The starting design was a nanobody that sat against the strands of a PilZ domain-containing protein and reached toward its N-terminal end.

Target sequence: MIEKRAAQRHRVFKGGTITFESSGISCTVRNMSAGGAAIDLDTPVTLPQSFTLSIARDDFVRNCRTVWRSDKRVGLAFVQ

Starting nanobody: EVQLVESGGGLVQAGGSLRLSCVASGITDDSDWMAWYRQPPGNERDWVATIHEGKPYYADSVKGRFTVSRDNAKNTLYLQMNSLEPEDTATYYCWDFDYDIWGQGTLVTVSS

Co-folded model of the target and the binder:
């Protein structure tokens, strides 16, 4: 099945960086809404429960935590 | 015109069970990512459980006690809450990723 029609309404396809402590990991932000985002990780890394997502082109920085994971795709919830 | 309406909240004693429902109206195709959040009195909204592509995911604080499920024929998301504790007291909200909408919430009060 191709990607569901509803998910396509929030496609962004932006490069992002996940940051925790002093480490940074590149990701692709595939979908985003006000409450969360779906990202792709390039490599199979274990993420901590809490981290920051930044999208430099948009001056976007939000605290996040992982709420689901399927292989290299990860669902994030934005927190305060 | 998409709406999410939660129901099933109420007063229950510790150790009890409740089943919350979230009816989605105005949706013409299935969403693949819905979630339950809760807001304890005087605190911020916090994630509880997610269903994504039919697979459930849970916050550590509710694992083993809560079960999220979805009935696509009824466009309804459920949260079965067992072994309730006073710390589960909160307004519970349903959320849909694709439409980026929240319900109005349903209050769950767990007394000791």
């Amino acid at each position: 099945m191709i990607e569901k029609r509803a998910a396509q309404r929030h496609r962004v396809f932006k490069g992002g960086t996940i940051t925790f402590e002093s480490s940074g990991i590149s990701c692709t932000v595939r979908n985003m809404s006000a409450g969360g985002a779906a990202i792709d990780l390039d490599t199979p890394v274990t993420l901590p429960q809490s981290f920051t997502l930044s999208i430099a082109r948009d001056d976007f920085v939000r605290n996040c935590r992982t709420v689901w994971r399927s292989d290299k795709r990860v669902g994030l919830a934005f927190v305060q | 015109e998409v709406q999410l309406v939660e129901s099933g909240g109420g007063l229950v004693q510790a150790g009890g069970s409740l089943r919350l429902s979230c009816v989605a109206s105005g949706i013409t195709d299935d969403s693949d990512w819905m979630a339950w959040y809760r807001q304890p009195p005087g605190n911020e909204r916090d994630w509880v459980a997610t269903i994504h592509e039919g697979k459930p995911y849970y916050a550590d604080s509710v694992k083993g006690r809560f079960t999220v499920s979805r009935d696509n024929a009824k466009n309804t998301l459920y949260l079965q809450m067992n072994s309730l504790e006073p710390e589960d007291t909160a307004t519970y909200y349903c959320w849909d990723f694709d439409y980026d909408i929240w319900g109005q919430g349903t209050l769950v009060t767990v007394s000791s």

Residues are numbered sequentially along each chain, not by an antibody scheme. All structures and outcomes here came from computer modelling, not experiments.

The binder's W33 in CDR1, framework W47, and H52 and Y57 in CDR2 gathered around the target's V67 and W68. In CDR3, W95, F97 and D100 covered the target's stretch from N31 to G35, while D98 and Y99 lay along its short helix at A6 to H10. Framework E44 touched target Q80.

The first mutant carried D100K. The CDR3 aspartate had packed on target S33 and A34 and hydrogen-bonded to the A34 backbone. Predicted affinity fell sharply, and no reliable pose emerged. Lysine cannot accept a hydrogen bond as a carboxylate does, and its positive charge probably suited this arginine-rich target poorly.

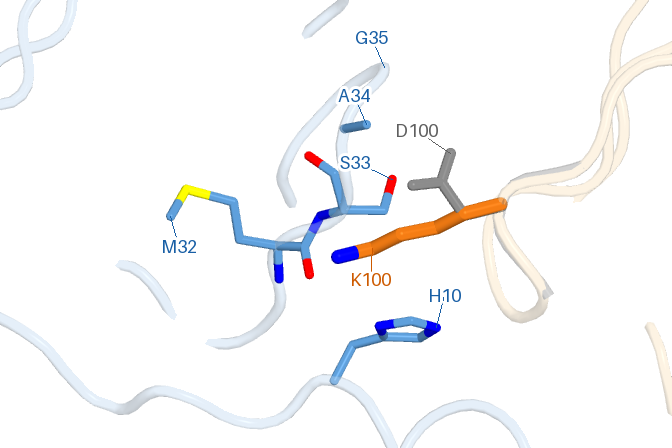
D100K overlaid on the earlier pose, with the old side chain gray, the new one orange, and target residues, including S33 and A34, blue. Only one of the repeated predictions is pictured each time, with dashes for its possible hydrogen bonds; the discussion ignores those that don't recur across predictions.

The next mutant combined W33Y, H52W, D98M and Y99D. W33 had packed on target A37, V67, W68 and G75, H52 on W68, and D98 and Y99 had hydrogen-bonded to the target's helix. It was expected to be a weaker binder. Its placement was uncertain, and with both regions altered, no single replacement could be blamed.

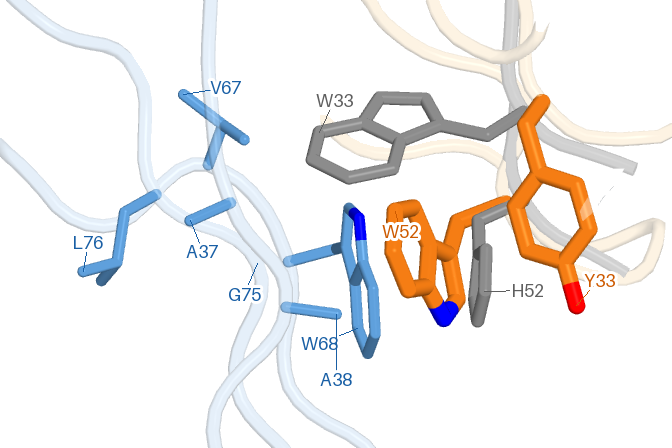
W33Y and H52W overlaid on the earlier pose, near target A37, V67 and W68.

T28S, F97W, Y99S and D100E came together. T28 had made no lasting contact, whereas F97 had rested on target N31 and S33, Y99 on R9, and D100 on S33 and A34. The set was predicted to diminish binding and gave no dependable pose. Enlarging one CDR3 ring while removing another may have spoiled the loop's fit.

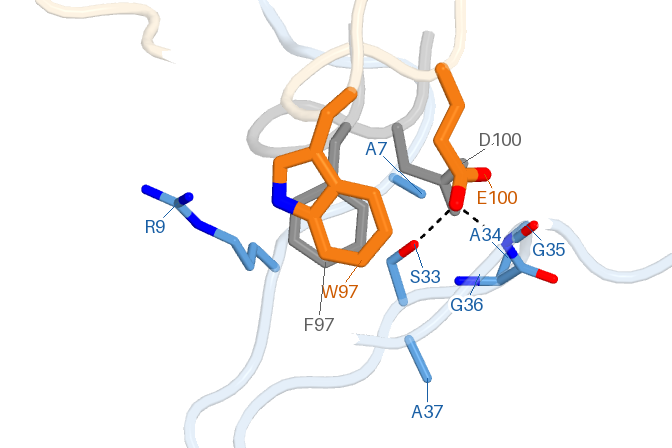
F97W and D100E with target R9, S33 and A34.

H52Y replaced the CDR2 histidine that lay against target W68. Predicted affinity fell, and the model could not place the binder with confidence. Tyrosine is also aromatic, but its longer side chain may not have fitted beside the tryptophan.

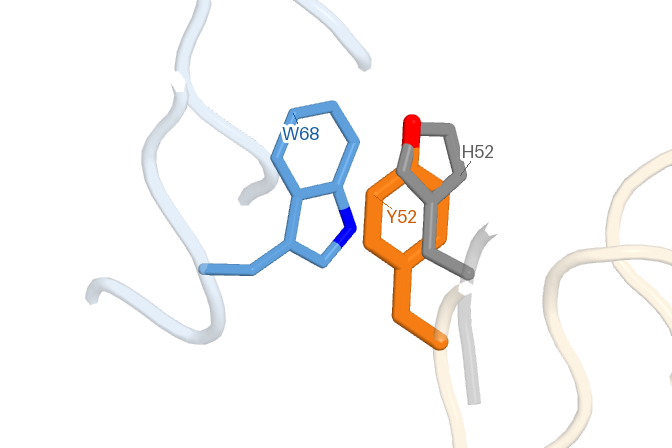
H52Y beside target W68.

Another mutant joined D30E, W33Q, H52S and Y99F. D30 had grazed target K4, W33 and H52 had shared W68, and Y99 had hydrogen-bonded to R9. A weaker binder was expected, with no settled pose. Losing the rings around target W68 was one plausible cause, and losing the tyrosine hydroxyl another.

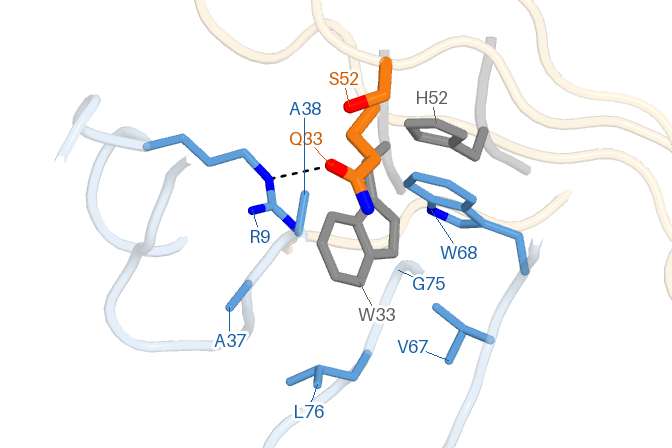
W33Q and H52S with target A37, V67 and W68.

D100E alone lengthened the acidic residue at target S33 and A34. Predicted affinity held steady. Glutamate kept the S33 contact and the hydrogen bond to the A34 backbone, stopped packing on A34, and reached target H10 to pack and hydrogen-bond there. Compared with lysine, this suggested that the carboxylate mattered more than its exact reach.

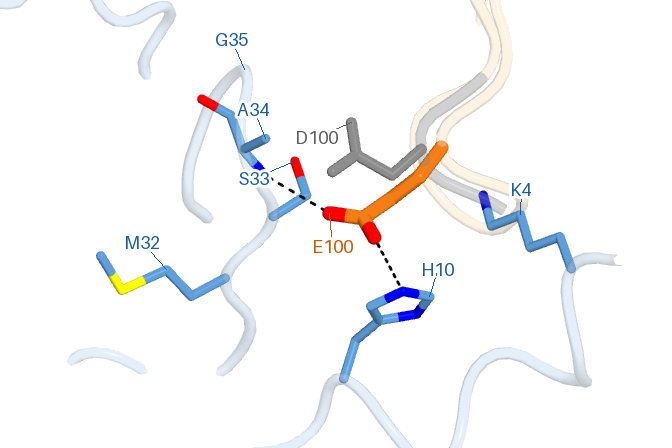
D100E with target H10, S33 and A34.

S31F, Y57L, D98E and D100N were tested as a group. S31 had no regular partner, Y57 had packed on target V67 and W68, and D98 and D100 had hydrogen-bonded to the target backbone at A7 and A34, respectively. The group was predicted to diminish binding, and its pose was unresolved. Neutralizing position 100 may have contributed.

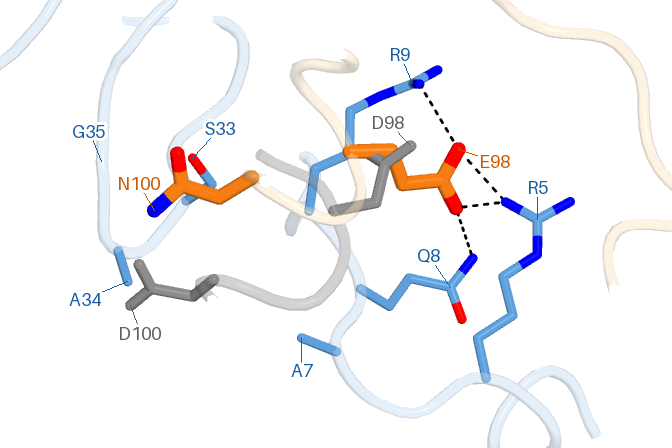
D98E and D100N with target A7, R9 and A34.

D29Y and Y57Q were then combined with D98E and D100L. D29 had only brushed target R5, A6 and R9, while the others had held V67 and W68, the helix, and the A34 loop. This mutant was expected to be a much weaker binder and had no trustworthy pose. Leucine could not reproduce D100's side-chain hydrogen bonding, though its share of the loss was unknown.

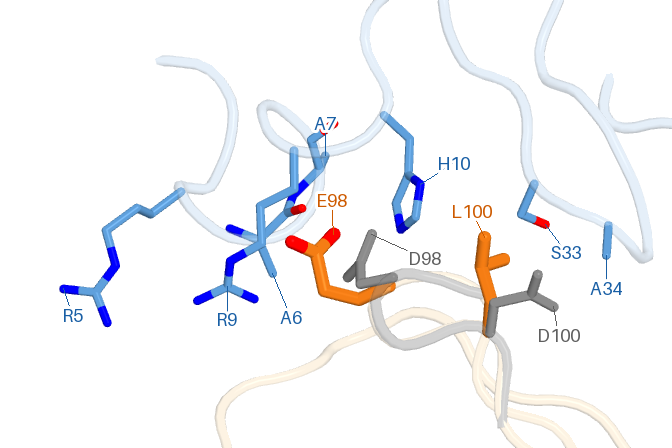
D100L and D98E overlaid on the earlier pose, near target A7, H10 and A34.

D29E by itself extended the CDR1 aspartate that skimmed target R5, A6 and R9. Predicted binding was essentially unchanged. The glutamate skimmed target E3, K4 and R5 instead, apparently trading one marginal set of contacts for another.

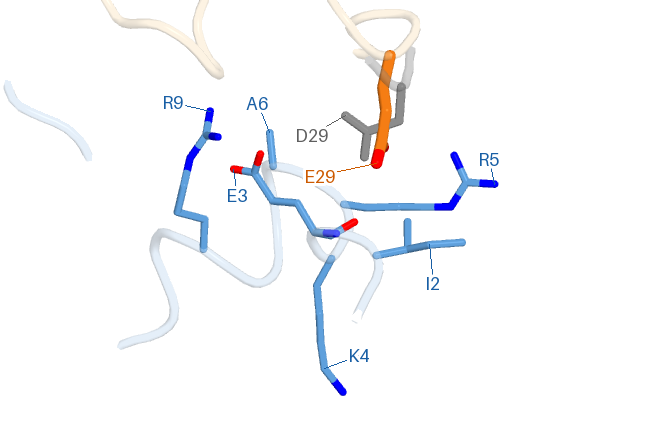
D29E near target E3, K4, R5 and A6.

D30P put proline in place of the CDR1 aspartate that lightly touched target K4. Predicted affinity stayed about level. Proline made no persistent contact, so the touch on K4 seemed dispensable and the loop appeared to tolerate a stiffer backbone.

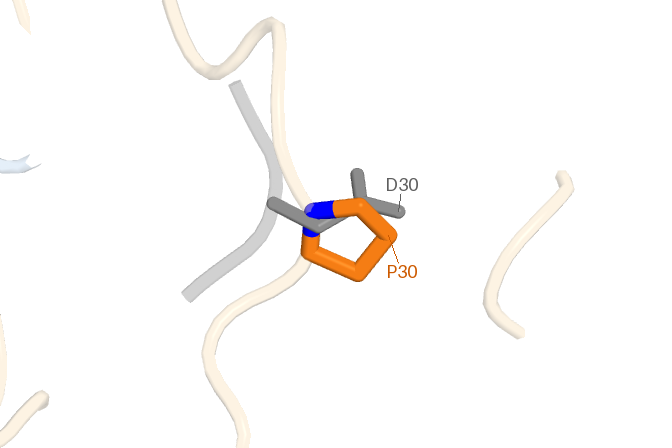
D30P, with no target residue near enough to be drawn.

D32G removed the CDR1 side chain that packed on target K4. The mutant was expected to bind about as well as the start. Glycine lost that contact, implying that even an acid lying against this lysine had contributed little.

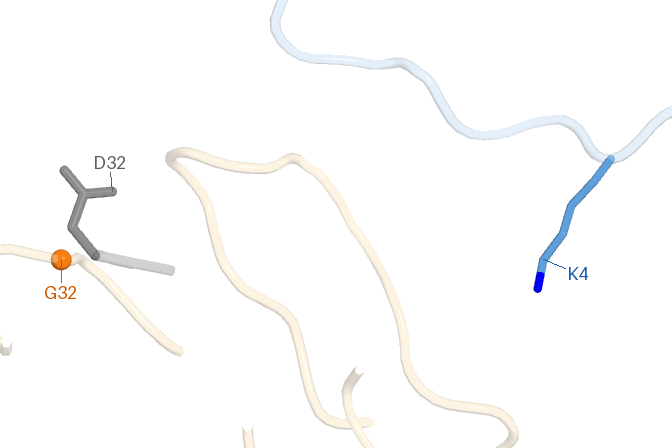
D32G near target K4.

The following mutant carried D29Y, T50I, F97N and D100W. D29 had grazed the target's N-terminal end and T50 its V67 and W68, while F97 and D100 had both packed on S33. Predicted affinity fell steeply, leaving no credible pose. Removing both the ring and the acid around target S33 was a likely but unisolated cause.

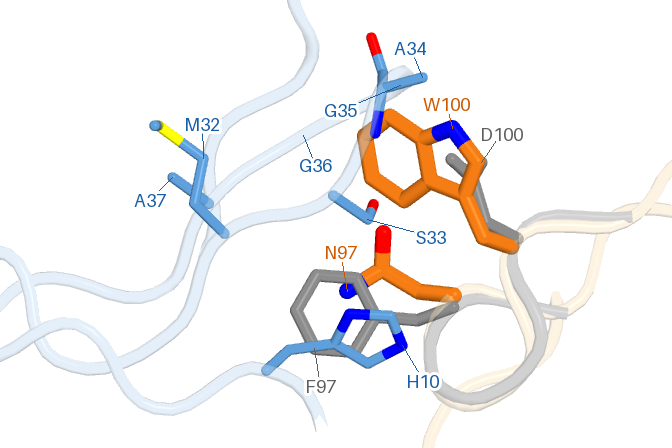
D100W and F97N overlaid on the earlier pose, near target S33, A34 and G35.

D30Y tried an aromatic ring where aspartate had brushed target K4. It made no appreciable difference to predicted binding. Tyrosine likewise only brushed K4, so this position probably lay too far out for extra bulk to help.

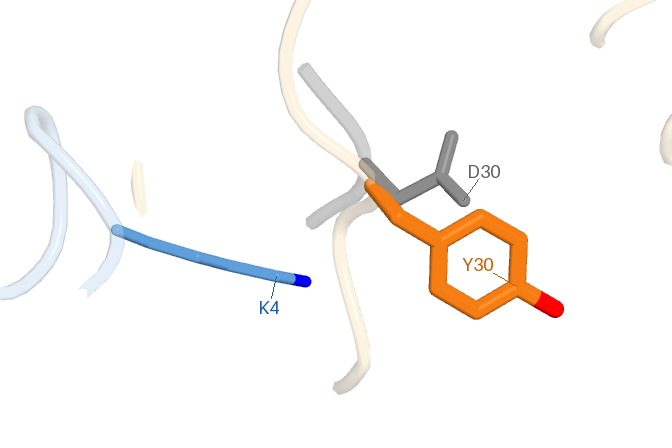
D30Y near target K4.

D29E, H52F, K55E and F97Y formed another mutant. D29 had been marginal and K55 had lacked a stable contact, but H52 had packed on target W68 and F97 on N31 and S33. It was expected to be a weaker binder, and its position was uncertain. Since D29E alone had been neutral, suspicion fell on the altered rings or the charge reversal. The start remained the best design so far.

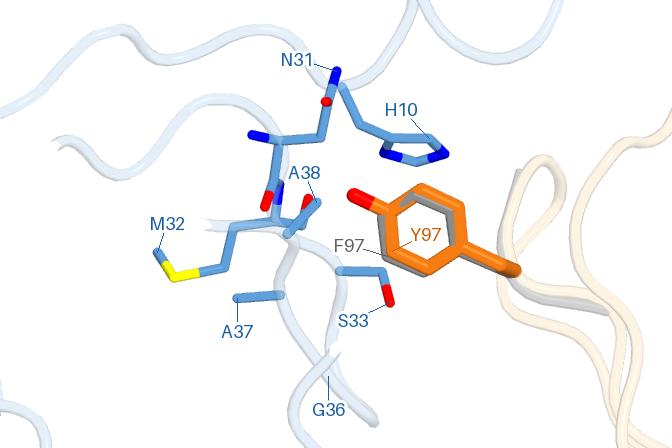
F97Y overlaid on the earlier pose, near target N31, S33 and A37.

Y57T shortened the CDR2 residue that packed on target V67 and W68. It was predicted to boost binding greatly and became the best design so far. Threonine gave up W68 but packed on V67 and hydrogen-bonded to its backbone. In the framework, Y37 now packed on target G35, and R45 and D46 formed hydrogen bonds with Q80. A short, branched side chain probably let the whole nanobody settle closer.

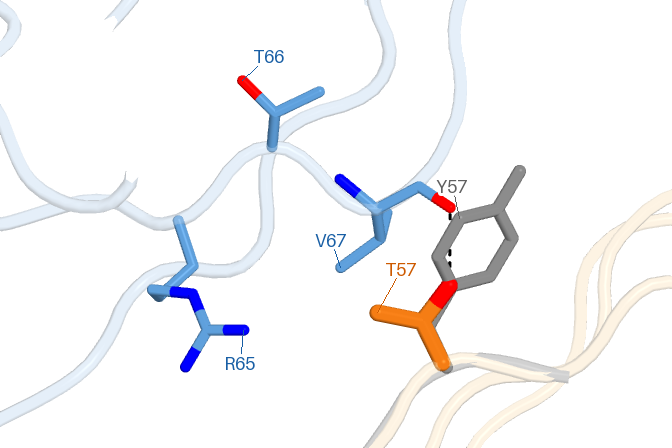
Y57T, with the old binder overlaid on the new pose, beside target R65, T66 and V67.

On that background, F97L replaced a CDR3 ring that had packed on target N31, S33 and A37, with its backbone hydrogen-bonded to S33. Predicted affinity fell a long way. Leucine retained only N31, and the hydrogen bonds from binder R45 and D46 to target Q80 vanished too. The broad, flat ring seemed to steady the entire pose in a way leucine could not.

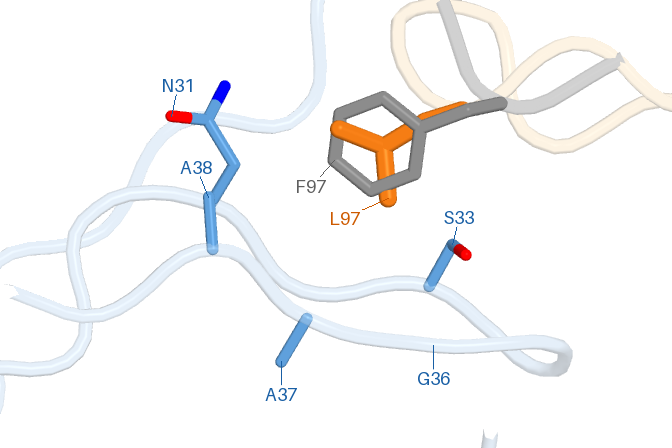
F97L with target N31, S33 and A37.

D30P, T57V, W95L and D98Y were also made on the Y57T design. There, D30 had grazed target K4, T57 had held V67, W95 had packed on S33 and G35, and D98 no longer had a steady partner. The mutant was expected to be a stronger binder and became the best design so far, carrying all four replacements forward.

Y98 packed on target A6, A7 and N31, and V57 kept its V67 packing without the hydrogen bond. L95 only skimmed S33 and G35, and P30 made no lasting contact. Binder F97 gained target M32 but lost its hydrogen bond to S33. The new tyrosine surface was an attractive explanation, although no mutant tested it alone.

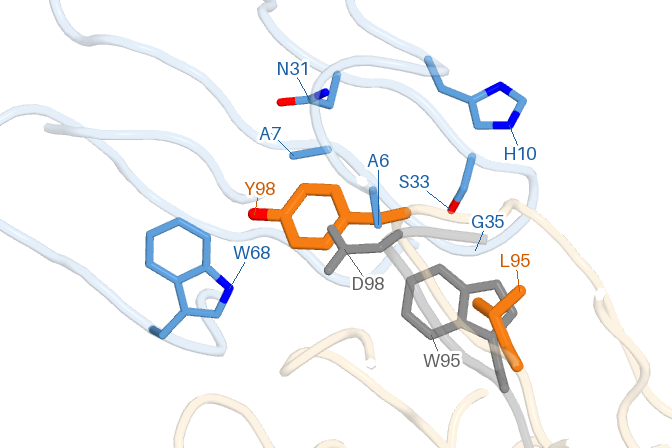
D98Y and W95L with target A6, A7, N31, S33 and G35.

From this design came a mutant with D29E, V57Y, L95W and Y98D, three of which restored starting residues. D29 had brushed target K4 and A6, V57 had packed on V67, L95 had skimmed S33 and G35, and Y98 had covered A6, A7 and N31. The combination was predicted to diminish binding severely.

Y57 regained target W68 and W95 packed on G35, but D98 touched only A7 and E29 had no steady contact. Binder Y37 shifted from target G35 to A77, and E44 and R45 lost their hydrogen bonds to Q80. This largely reversed the framework gains of Y57T, suggesting that the bulky Y57 again held the binder away.

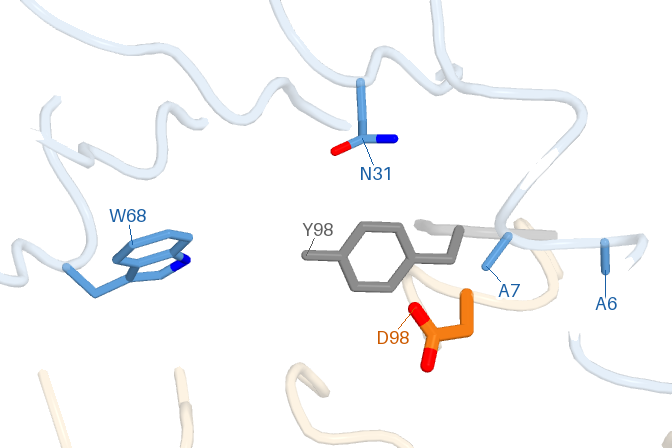
Y98D with target A6, A7 and N31.

T50I, also made on the design with V57 and Y98, changed a CDR2 threonine that packed on target V67. Predicted affinity fell. Isoleucine still packed there, and CDR3 gained contacts with target Q8, H10 and G35. However, binder W33 lost V67, Y37 lost G35, and E44 lost its hydrogen bond to Q80. The larger side chain may have tilted the binder.

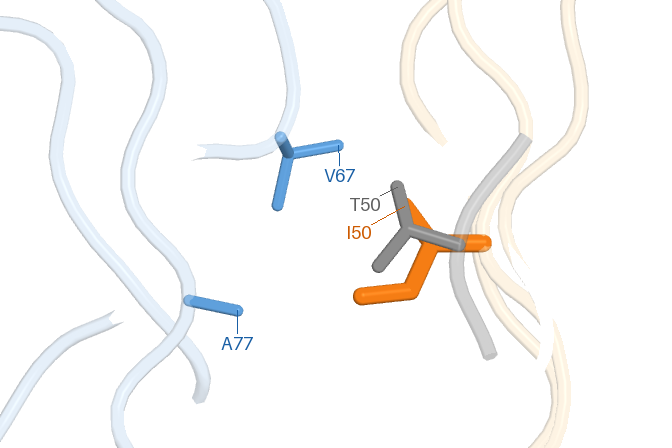
T50I with target V67 and A77.

The best design overall therefore carried D30P, Y57V, W95L and D98Y. It was expected to be a much stronger binder than the start, though its modelled interface was only moderately confident.

Final nanobody: EVQLVESGGGLVQAGGSLRLSCVASGITDPSDWMAWYRQPPGNERDWVATIHEGKPVYADSVKGRFTVSRDNAKNTLYLQMNSLEPEDTATYYCLDFYYDIWGQGTLVTVSS

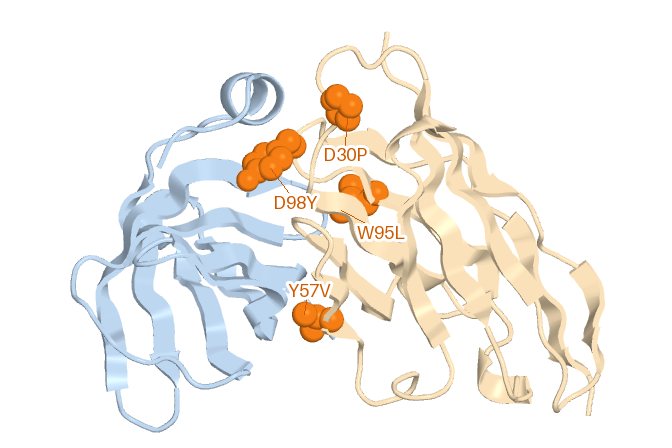
The whole final complex, with the target pale blue, the binder pale orange and the side chains that differ from the start as orange spheres.

Against this target, the predictions favored large binder rings at W33 and W47 around target V67, histidine at 52 against W68, and compact side chains nearby: threonine at 50 and threonine or valine at 57. That arrangement went with close framework contact, with Y37 on target G35, E44 to D46 holding Q80, and D60 forming a salt bridge with R65.

In CDR3, they favored phenylalanine at 97 across target N31 to A37, and aspartate or glutamate at 100 for the A34 backbone. Tyrosines at 98 and 99 along the target's helix, and leucine at 95, belonged to the best design but were never tested singly. Binder positions 29, 30 and 32 tolerated single replacements without gain. The predictions argued against lysine at 100, leucine at 97, and bulkier residues at 50, 52 or 57, where a local contact could come at the expense of the wider fit.